# Tuning a nanobody against a CRM domain-containing protein

The target is a CRM domain-containing protein from Verrucomicrobiota.

Target sequence: MPTEITGSQKRQLRGLAQKLEPLLKIGKNGLSQAFIKSASETLDLHELVKVRFTEFKDERKELAKQLAEKTDAHLIAIVGHVAVFYRQNSDVEKRKIRLK

Starting nanobody, numbered sequentially rather than by an antibody scheme: EVQVVESGGGLVQPGGSLRLSCAASGFTVTFSMVIIGWYRQAPGNQHERVAIILPADTTIYPDSVKGRFTISRDNAKNTGYLQMNSLKSEDTAVYYCATRDSFDKDEKFKYWGQGTQVTVSS

Structure prediction before any mutation:
Amino acid sequence: MPTEITGSQKRQLRGLAQKLEPLLKIGKNGLSQAFIKSASETLDLHELVKVRFTEFKDERKELAKQLAEKTDAHLIAIVGHVAVFYRQNSDVEKRKIRLK
Amino acid sequence: EVQVVESGGGLVQPGGSLRLSCAASGFTVTFSMVIIGWYRQAPGNQHERVAIILPADTTIYPDSVKGRFTISRDNAKNTGYLQMNSLKSEDTAVYYCATRDSFDKDEKFKYWGQGTQVTVSS
Repeated sequence: MPTEITGSQKRQLRGLAQKLEPLLKIGKNGLSQAFIKSASETLDLHELVKVRFTEFKDERKELAKQLAEKTDAHLIAIVGHVAVFYRQNSDVEKRKIRLK
Repeated sequence: EVQVVESGGGLVQPGGSLRLSCAASGFTVTFSMVIIGWYRQAPGNQHERVAIILPADTTIYPDSVKGRFTISRDNAKNTGYLQMNSLKSEDTAVYYCATRDSFDKDEKFKYWGQGTQVTVSS
């Protein structure tokens, strides 16, 4: 289970996310095992990751919730067709984001 | 042409179970890339989606049926299923299978069966 983050910390992460481009896209294959693995690896590298829904836009809220659960990440926000995820790297030396 | 036929409805006591089937034919894509939804409608109400299954067998349920209903499919038989457990009188409705090709640009369900009645009554 991911460590809880505060409302203030979520606001910080949303602000940081505004500057980011989506690194991942959910396409016609949905939440495949390959996509979930790729999302987890991307979270390890960047900690804060945007995912764009190119398919299944009507389902984006539930799919984002499921992706967060399957990657042990926090769902920070959904803005339009983009979901924002955060997962702190367990290796302190690899962390890029200092939550206030 | 695509044809969709539901079966498995009937009369059941509260707490009982039913399994609905959705036999589909005529799709030009592999069945694993067909999106299947189950909808229900009680008299005087709008259609309510009670389950959807997406590619990679991703499933989604509203809170009203979560934990009681399970959507699945057998791709070799071109058939979707809705397992309904712990049925309540509130589940009484006509149940419809709705399908679409995941490659369609329009995300609306296109092919619907004629419906099967489910009645939960003592």

All structures and binding outcomes here are computed predictions, not measurements.

## Trial 1: M33D+E107D

Problem: The binder's Met33, in CDR1, rests against target Lys28. Its Glu107, in CDR3, hydrogen-bonds to the target's Phe56 backbone near acidic Glu55 and Asp58. Does M33D+E107D improve binding?

Solution: No, it is a large predicted regression, with no reliable binding pose. Aspartate may be too short to preserve either contact. The starting design remains the reference, the best design so far.

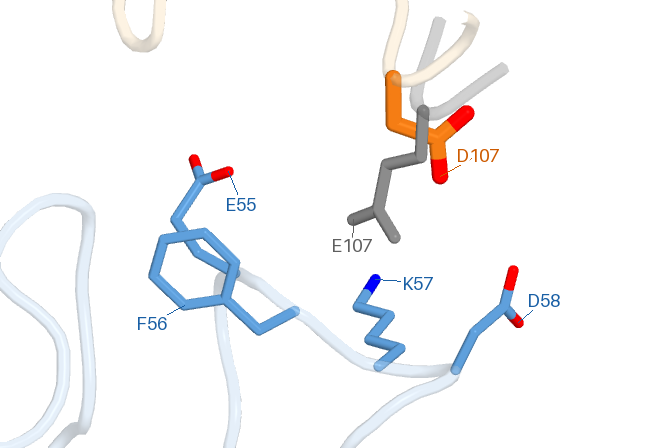
E107D beside target Glu55, Phe56 and Asp58, with the old side chain gray, the new one orange and target residues blue. Each close-up shows one of several predicted models, with close polar atoms joined by dashes; the text follows the consensus of the predictions, so the two can differ.

## Trial 2: M33N+L54P

Problem: Binder Met33 touches target Lys28, while Leu54 in CDR2 nestles against target Phe56 and Leu63. Would you keep M33N+L54P or drop it?

Solution: Drop it; predicted binding suffers badly, and the nanobody cannot be placed with confidence. Both changes trim hydrophobic side chains, and proline may also distort CDR2.

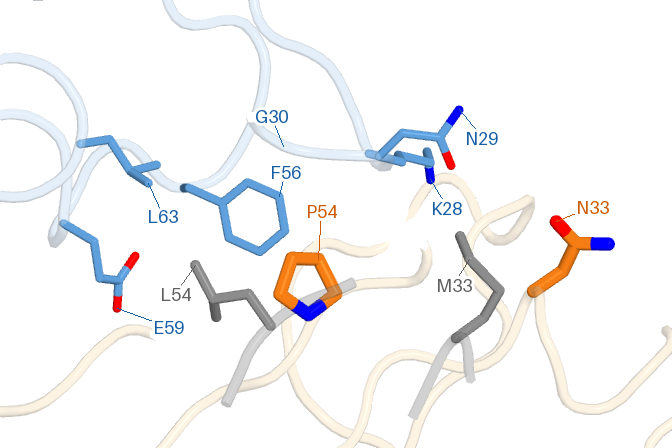
L54P and M33N with target Lys28, Phe56 and Leu63.

## Trial 3: S102A+F103Y

Problem: In CDR3, Ser102 makes a backbone hydrogen bond to target Lys28, and Phe103 lies against the same lysine. What does S102A+F103Y do to affinity?

Solution: It raises predicted affinity, and this variant becomes the reference. Ala102 and Tyr103 keep both interactions, while binder Ile60 loses its contact with target Leu63. These contacts do not explain the gain.

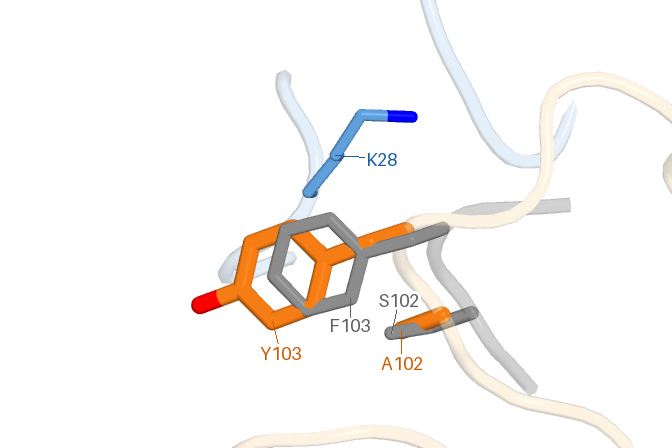
S102A and F103Y next to target Lys28.

## Trial 4: I52A+I60T

Problem: In CDR2, Ile52 grazes target Glu59, and Ile60 leans on target Glu59 and Glu62. Is I52A+I60T a good idea or a bad one?

Solution: A bad one; modelled binding drops sharply, leaving no trustworthy pose. The smaller side chains probably supply too little nonpolar surface to support CDR2 against the target helix.

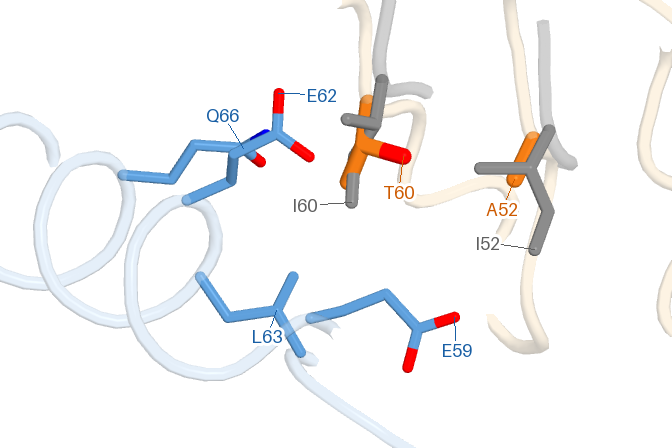
I60T and I52A facing target Glu59, Glu62 and Leu63.

## Trial 5: A102H+E107D

Problem: CDR3's Ala102 hydrogen-bonds through its backbone to target Lys28, and its Glu107 bonds to the backbone of target Phe56. Is A102H+E107D an improvement?

Solution: No, the prediction is far worse, and the pose is uncertain. As in trial 1, Asp107 may fall short of the target backbone, though neither trial isolates it.

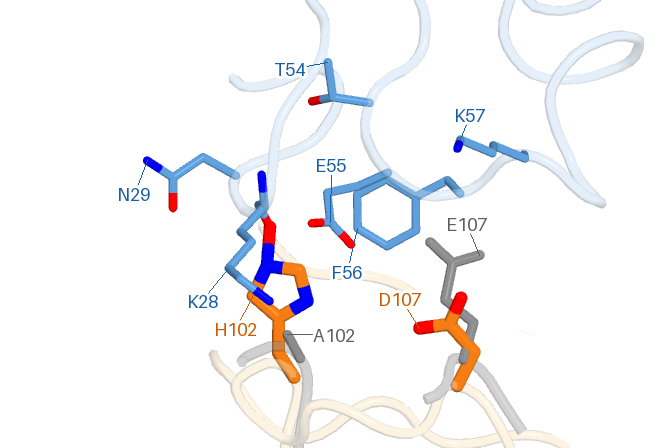
E107D and A102H with target Lys28, Glu55 and Phe56.

## Trial 6: T59Y+R100Y

Problem: Thr59 in CDR2 makes a backbone hydrogen bond to target Gln66, and Arg100 in CDR3 just brushes target Phe56. Is T59Y+R100Y worth keeping?

Solution: Drop it; computed binding suffers. Tyr59 retains the bond and Tyr100 the faint contact, so the interface offers no clear cause. Losing a positive charge near an acidic target patch might contribute.

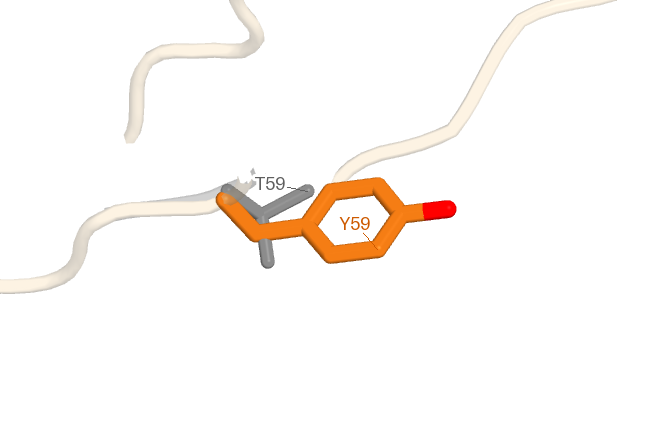
T59Y, with no target residue close enough to be drawn.

## Trial 7: T58I+T59Y

Problem: CDR2's Thr58 lightly touches target Leu31, Leu63 and Gln66, and its neighbor Thr59 bonds to that glutamine. How does T58I+T59Y affect affinity?

Solution: It lowers predicted affinity greatly. Ile58 settles against target Leu31 and Tyr59 keeps the backbone bond, but binder Glu107 now sits near target Glu59. Repulsion between those acids may outweigh the added packing.

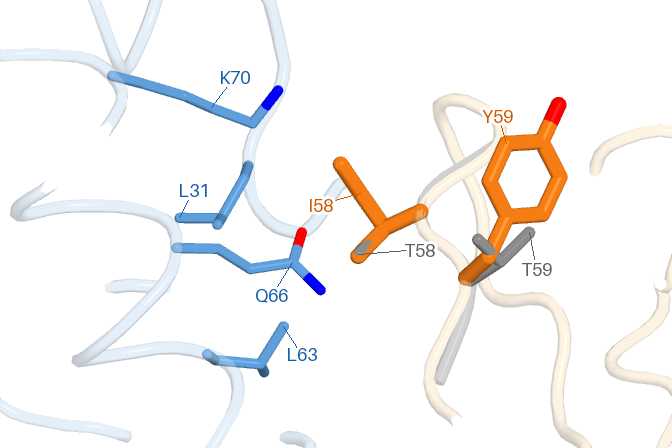
T58I and T59Y near target Leu31, Leu63 and Gln66.

## Trial 8: I60L+Y103L

Problem: Ile60 in CDR2 meets target Glu59 and Glu62, while Tyr103 in CDR3 lies against target Lys28. Good idea or bad: I60L+Y103L?

Solution: Bad idea; predicted binding drops. Both leucines keep the old contacts, Leu60 adds target Leu63, and framework Arg49 presses against target Glu59. However, binder Met33 loses target Lys28, so poorer packing around that lysine may be the cost.

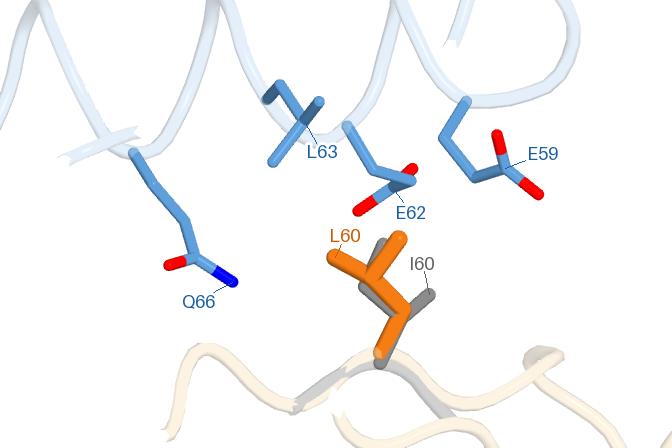
I60L against target Glu59, Glu62 and Leu63.

## Trial 9: I60H+E107W

Problem: Binder Ile60 sits on target Glu59 and Glu62, and binder Glu107 bonds to the target's Phe56 backbone. Does I60H+E107W bind better?

Solution: No, it regresses steeply in the prediction, and no dependable pose emerges. Histidine may fit the helix poorly, and tryptophan cannot accept a hydrogen bond as glutamate does.

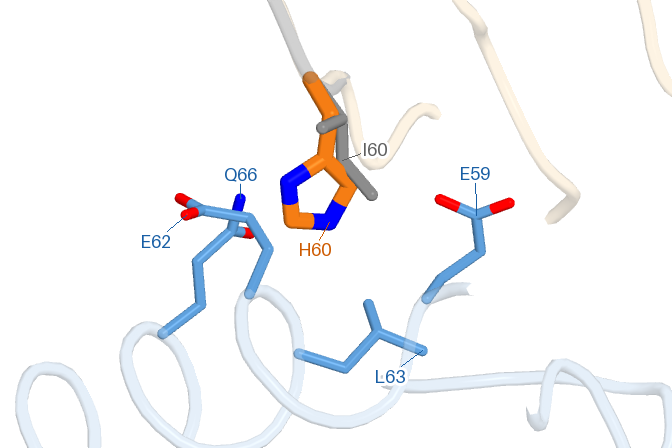
I60H laid onto the earlier design's pose, with target Glu59, Glu62 and Leu63.

## Trial 10: Y103Q+E107M

Problem: In CDR3, Tyr103 contacts target Lys28, and Glu107 bonds to target Phe56 despite the like charge of target Glu55. Would you keep Y103Q+E107M?

Solution: Drop it; binding is expected to weaken. Gln103 still rests on the lysine, but Met107 only skims Glu55. Relieving the repulsion may not repay the lost hydrogen bond, although the missing aromatic ring could also matter.

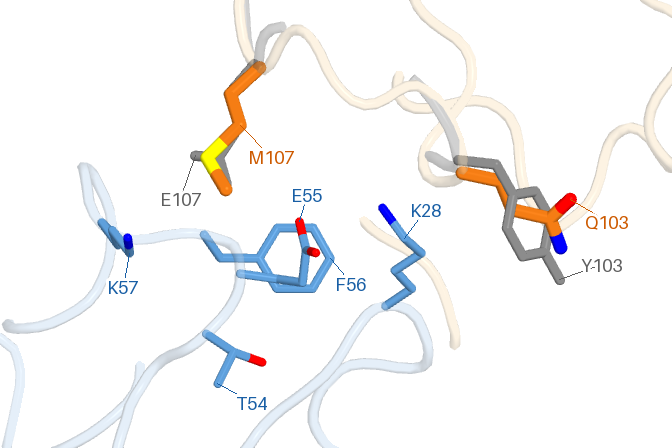
E107M and Y103Q with target Lys28, Glu55 and Phe56.

## Trial 11: P55Y+I60L

Problem: In CDR2, Pro55 tucks against target Asn29 and Phe56, and Ile60 against target Glu59 and Glu62. What does P55Y+I60L do to affinity?

Solution: It lowers computed affinity drastically, with no convincing pose. Leu60 allows a pose in trial 8, which suggests that Tyr55 crowds the site or reshapes the loop.

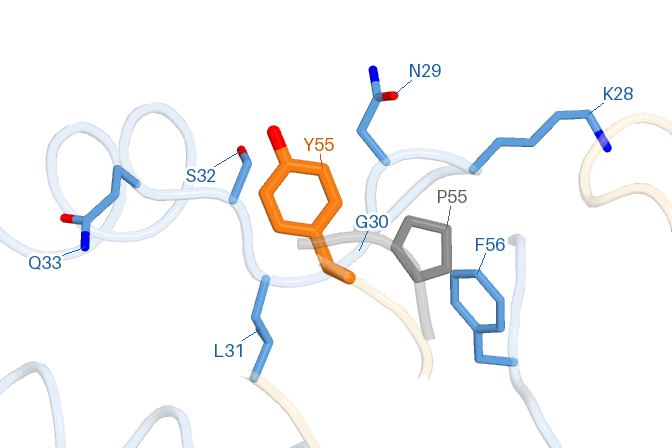
P55Y laid onto the earlier design's pose, near target Asn29, Ser32 and Phe56.

## Trial 12: Y103A+D104Y

Problem: CDR3's Tyr103 lies against target Lys28, which neighboring Asp104 scarcely reaches. Is Y103A+D104Y a good idea?

Solution: No; modelled binding drops. Ala103 hardly touches the lysine, and Tyr104 finds no lasting partner. An aromatic ring one position along apparently cannot replace the one removed.

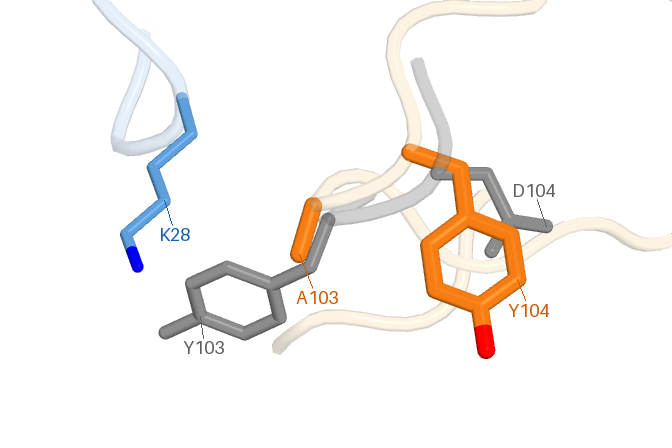
Y103A and D104Y beside target Lys28.

## Trial 13: T30S+D101S

Problem: Neither Thr30 in CDR1 nor Asp101 in CDR3 touches the target consistently. Does T30S+D101S improve binding?

Solution: Yes, predicted binding improves, and these changes join S102A+F103Y in the reference. Neither serine makes a lasting target contact, but binder Ile60 regains target Leu63. The benefit may be indirect, through loop shape or reduced negative charge, and cannot be assigned to either change alone.

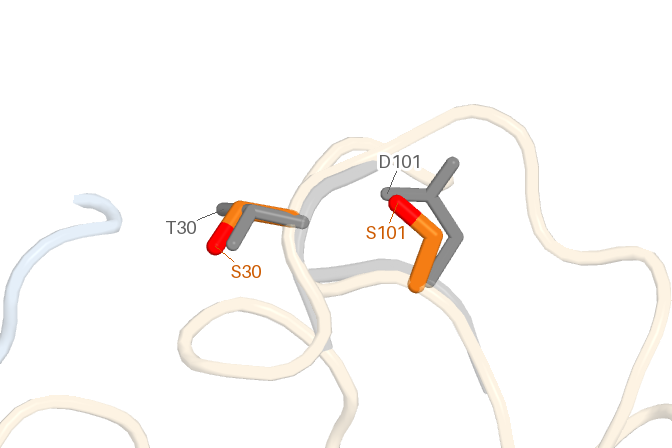
T30S and D101S, with no target residue near enough to be drawn.

## Trial 14: M33D+T58P

Problem: Met33 in CDR1 leans on target Lys28, and Thr58 in CDR2 grazes target Leu31, Leu63 and Gln66. Keep M33D+T58P or drop it?

Solution: Drop it; predicted binding suffers severely, and the pose becomes unreliable. Aspartate might seem a natural partner for lysine, but it sacrifices methionine's nonpolar reach. Proline could also disturb the backbone bond made by binder Thr59.

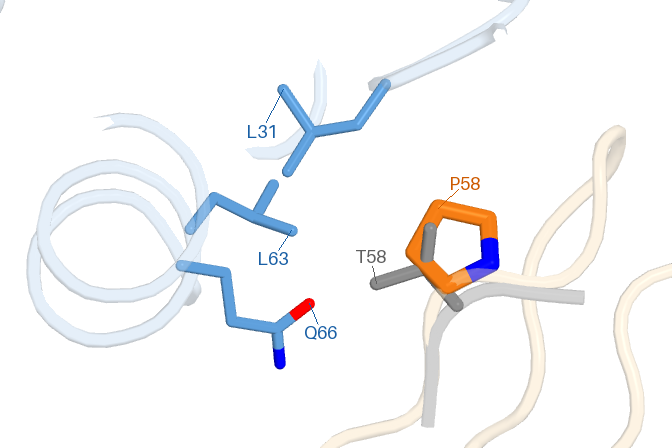
T58P with target Leu31, Leu63 and Gln66.

## Trial 15: A102S+Y103F

Problem: In the reference's CDR3, Ala102 now only brushes target Lys28, while Tyr103 still rests on it. What does A102S+Y103F, which restores the starting residues, do to affinity?

Solution: Nothing meaningful; predicted affinity holds steady, and the reference stays. Ser102 bonds to the lysine's backbone, and Phe103 keeps the packing. Binder Glu107 gains packing against target Phe56, while binder Ile60 loses target Leu63. The trial 3 pair seems dispensable once T30S+D101S is present.

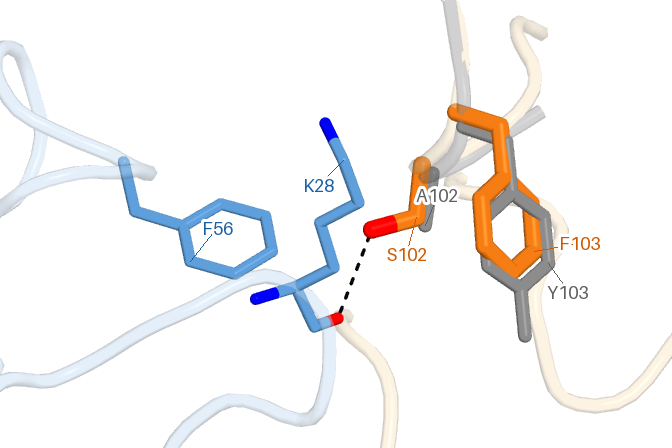
A102S and Y103F near target Lys28 and Phe56.

## Trial 16: M33F+T58Y

Problem: Binder Met33 contacts target Lys28, and binder Thr58 skims target Leu31, Leu63 and Gln66. Is M33F+T58Y good or bad for binding?

Solution: Bad; computed binding falls steeply, without a credible pose. One or both rings may be too bulky for the space available.

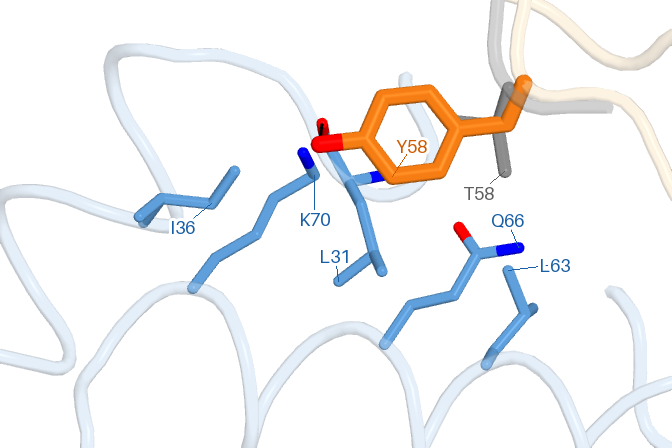
T58Y among target Leu31, Ile36, Leu63 and Gln66.

## Trial 17: I60A+E107Y

Problem: Binder Ile60 spans target Glu59, Glu62 and Leu63, while binder Glu107 bonds to the target's Phe56 backbone. Is I60A+E107Y an improvement?

Solution: No, it is a major predicted regression, and the nanobody's placement is uncertain. Alanine probably leaves a gap against the helix, and tyrosine is unlikely to reproduce glutamate's bonding geometry.

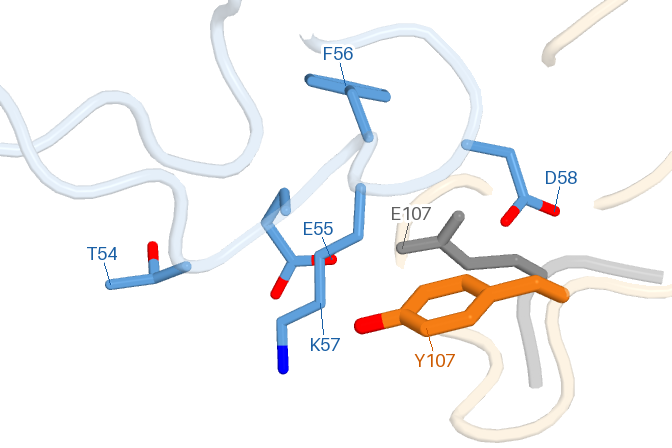
E107Y beside target Glu55, Phe56 and Asp58.

## Trial 18: P55S+I60Y

Problem: CDR2's Pro55 fits against target Asn29 and Phe56, and its Ile60 against target Glu59, Glu62 and Leu63. Would you keep P55S+I60Y?

Solution: Drop it; expected binding is far weaker, with no well-defined pose. Serine lacks proline's rigidity and nonpolar surface, and tyrosine may overfill isoleucine's place.

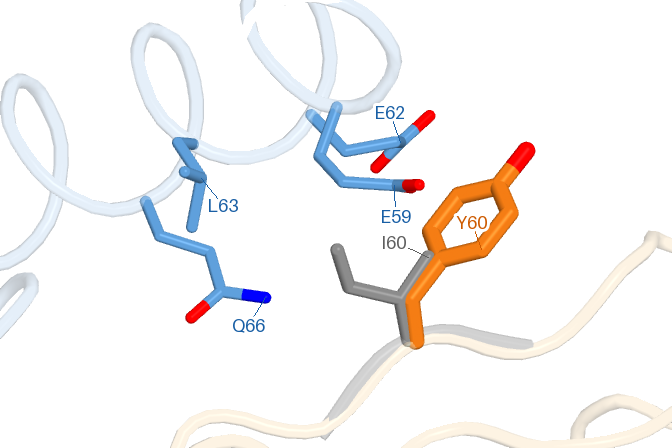
I60Y laid onto the earlier design's pose, with target Glu59, Glu62 and Leu63.

## The final design: T30S+D101S+S102A+F103Y

The best design is the reference from trial 13. Its modelled interface is confident, and it is predicted to bind far better than the start.

Final sequence: EVQVVESGGGLVQPGGSLRLSCAASGFTVSFSMVIIGWYRQAPGNQHERVAIILPADTTIYPDSVKGRFTISRDNAKNTGYLQMNSLKSEDTAVYYCATRSAYDKDEKFKYWGQGTQVTVSS

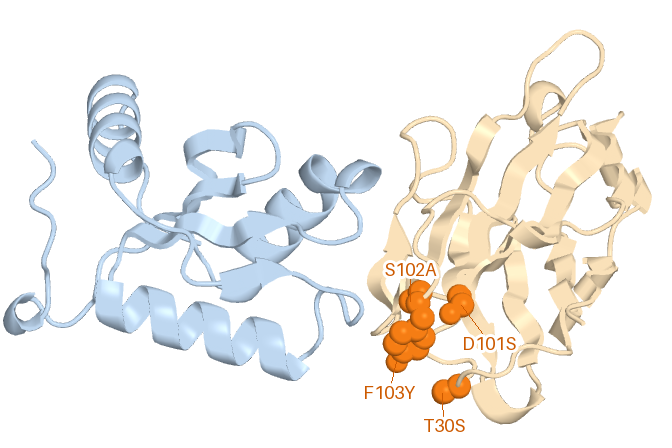
The whole final complex, with the target pale blue, the binder pale orange and side chains that differ from the start as orange spheres.

## What this target wants from a binder

The predictions favor compact, nonpolar side chains at the center of the interface. Binder Ile35, Leu54 and Pro55 gather around target Phe56, binder Ala56 meets target Ser32, and binder Ile60 lies along the target helix at Glu59, Glu62 and Leu63. Target Lys28 appears best served by a flexible methionine at binder position 33 and an aromatic ring, tyrosine or phenylalanine, at 103.

Hydrogen bonds complete the site, from the backbone of binder Thr59 to target Gln66 and from binder Glu107 to the backbone of target Phe56. Despite that glutamate's acidic neighbors, every variant replacing it is predicted to bind worse.

The predictions also disfavor replacing binder Met33, Pro55, Thr58 or Ile60, and adding prolines or bulky rings to CDR2, although paired changes leave individual blame uncertain. They favor modest changes, such as the serines at 30 and 101 together, that preserve the main packing and hydrogen bonds.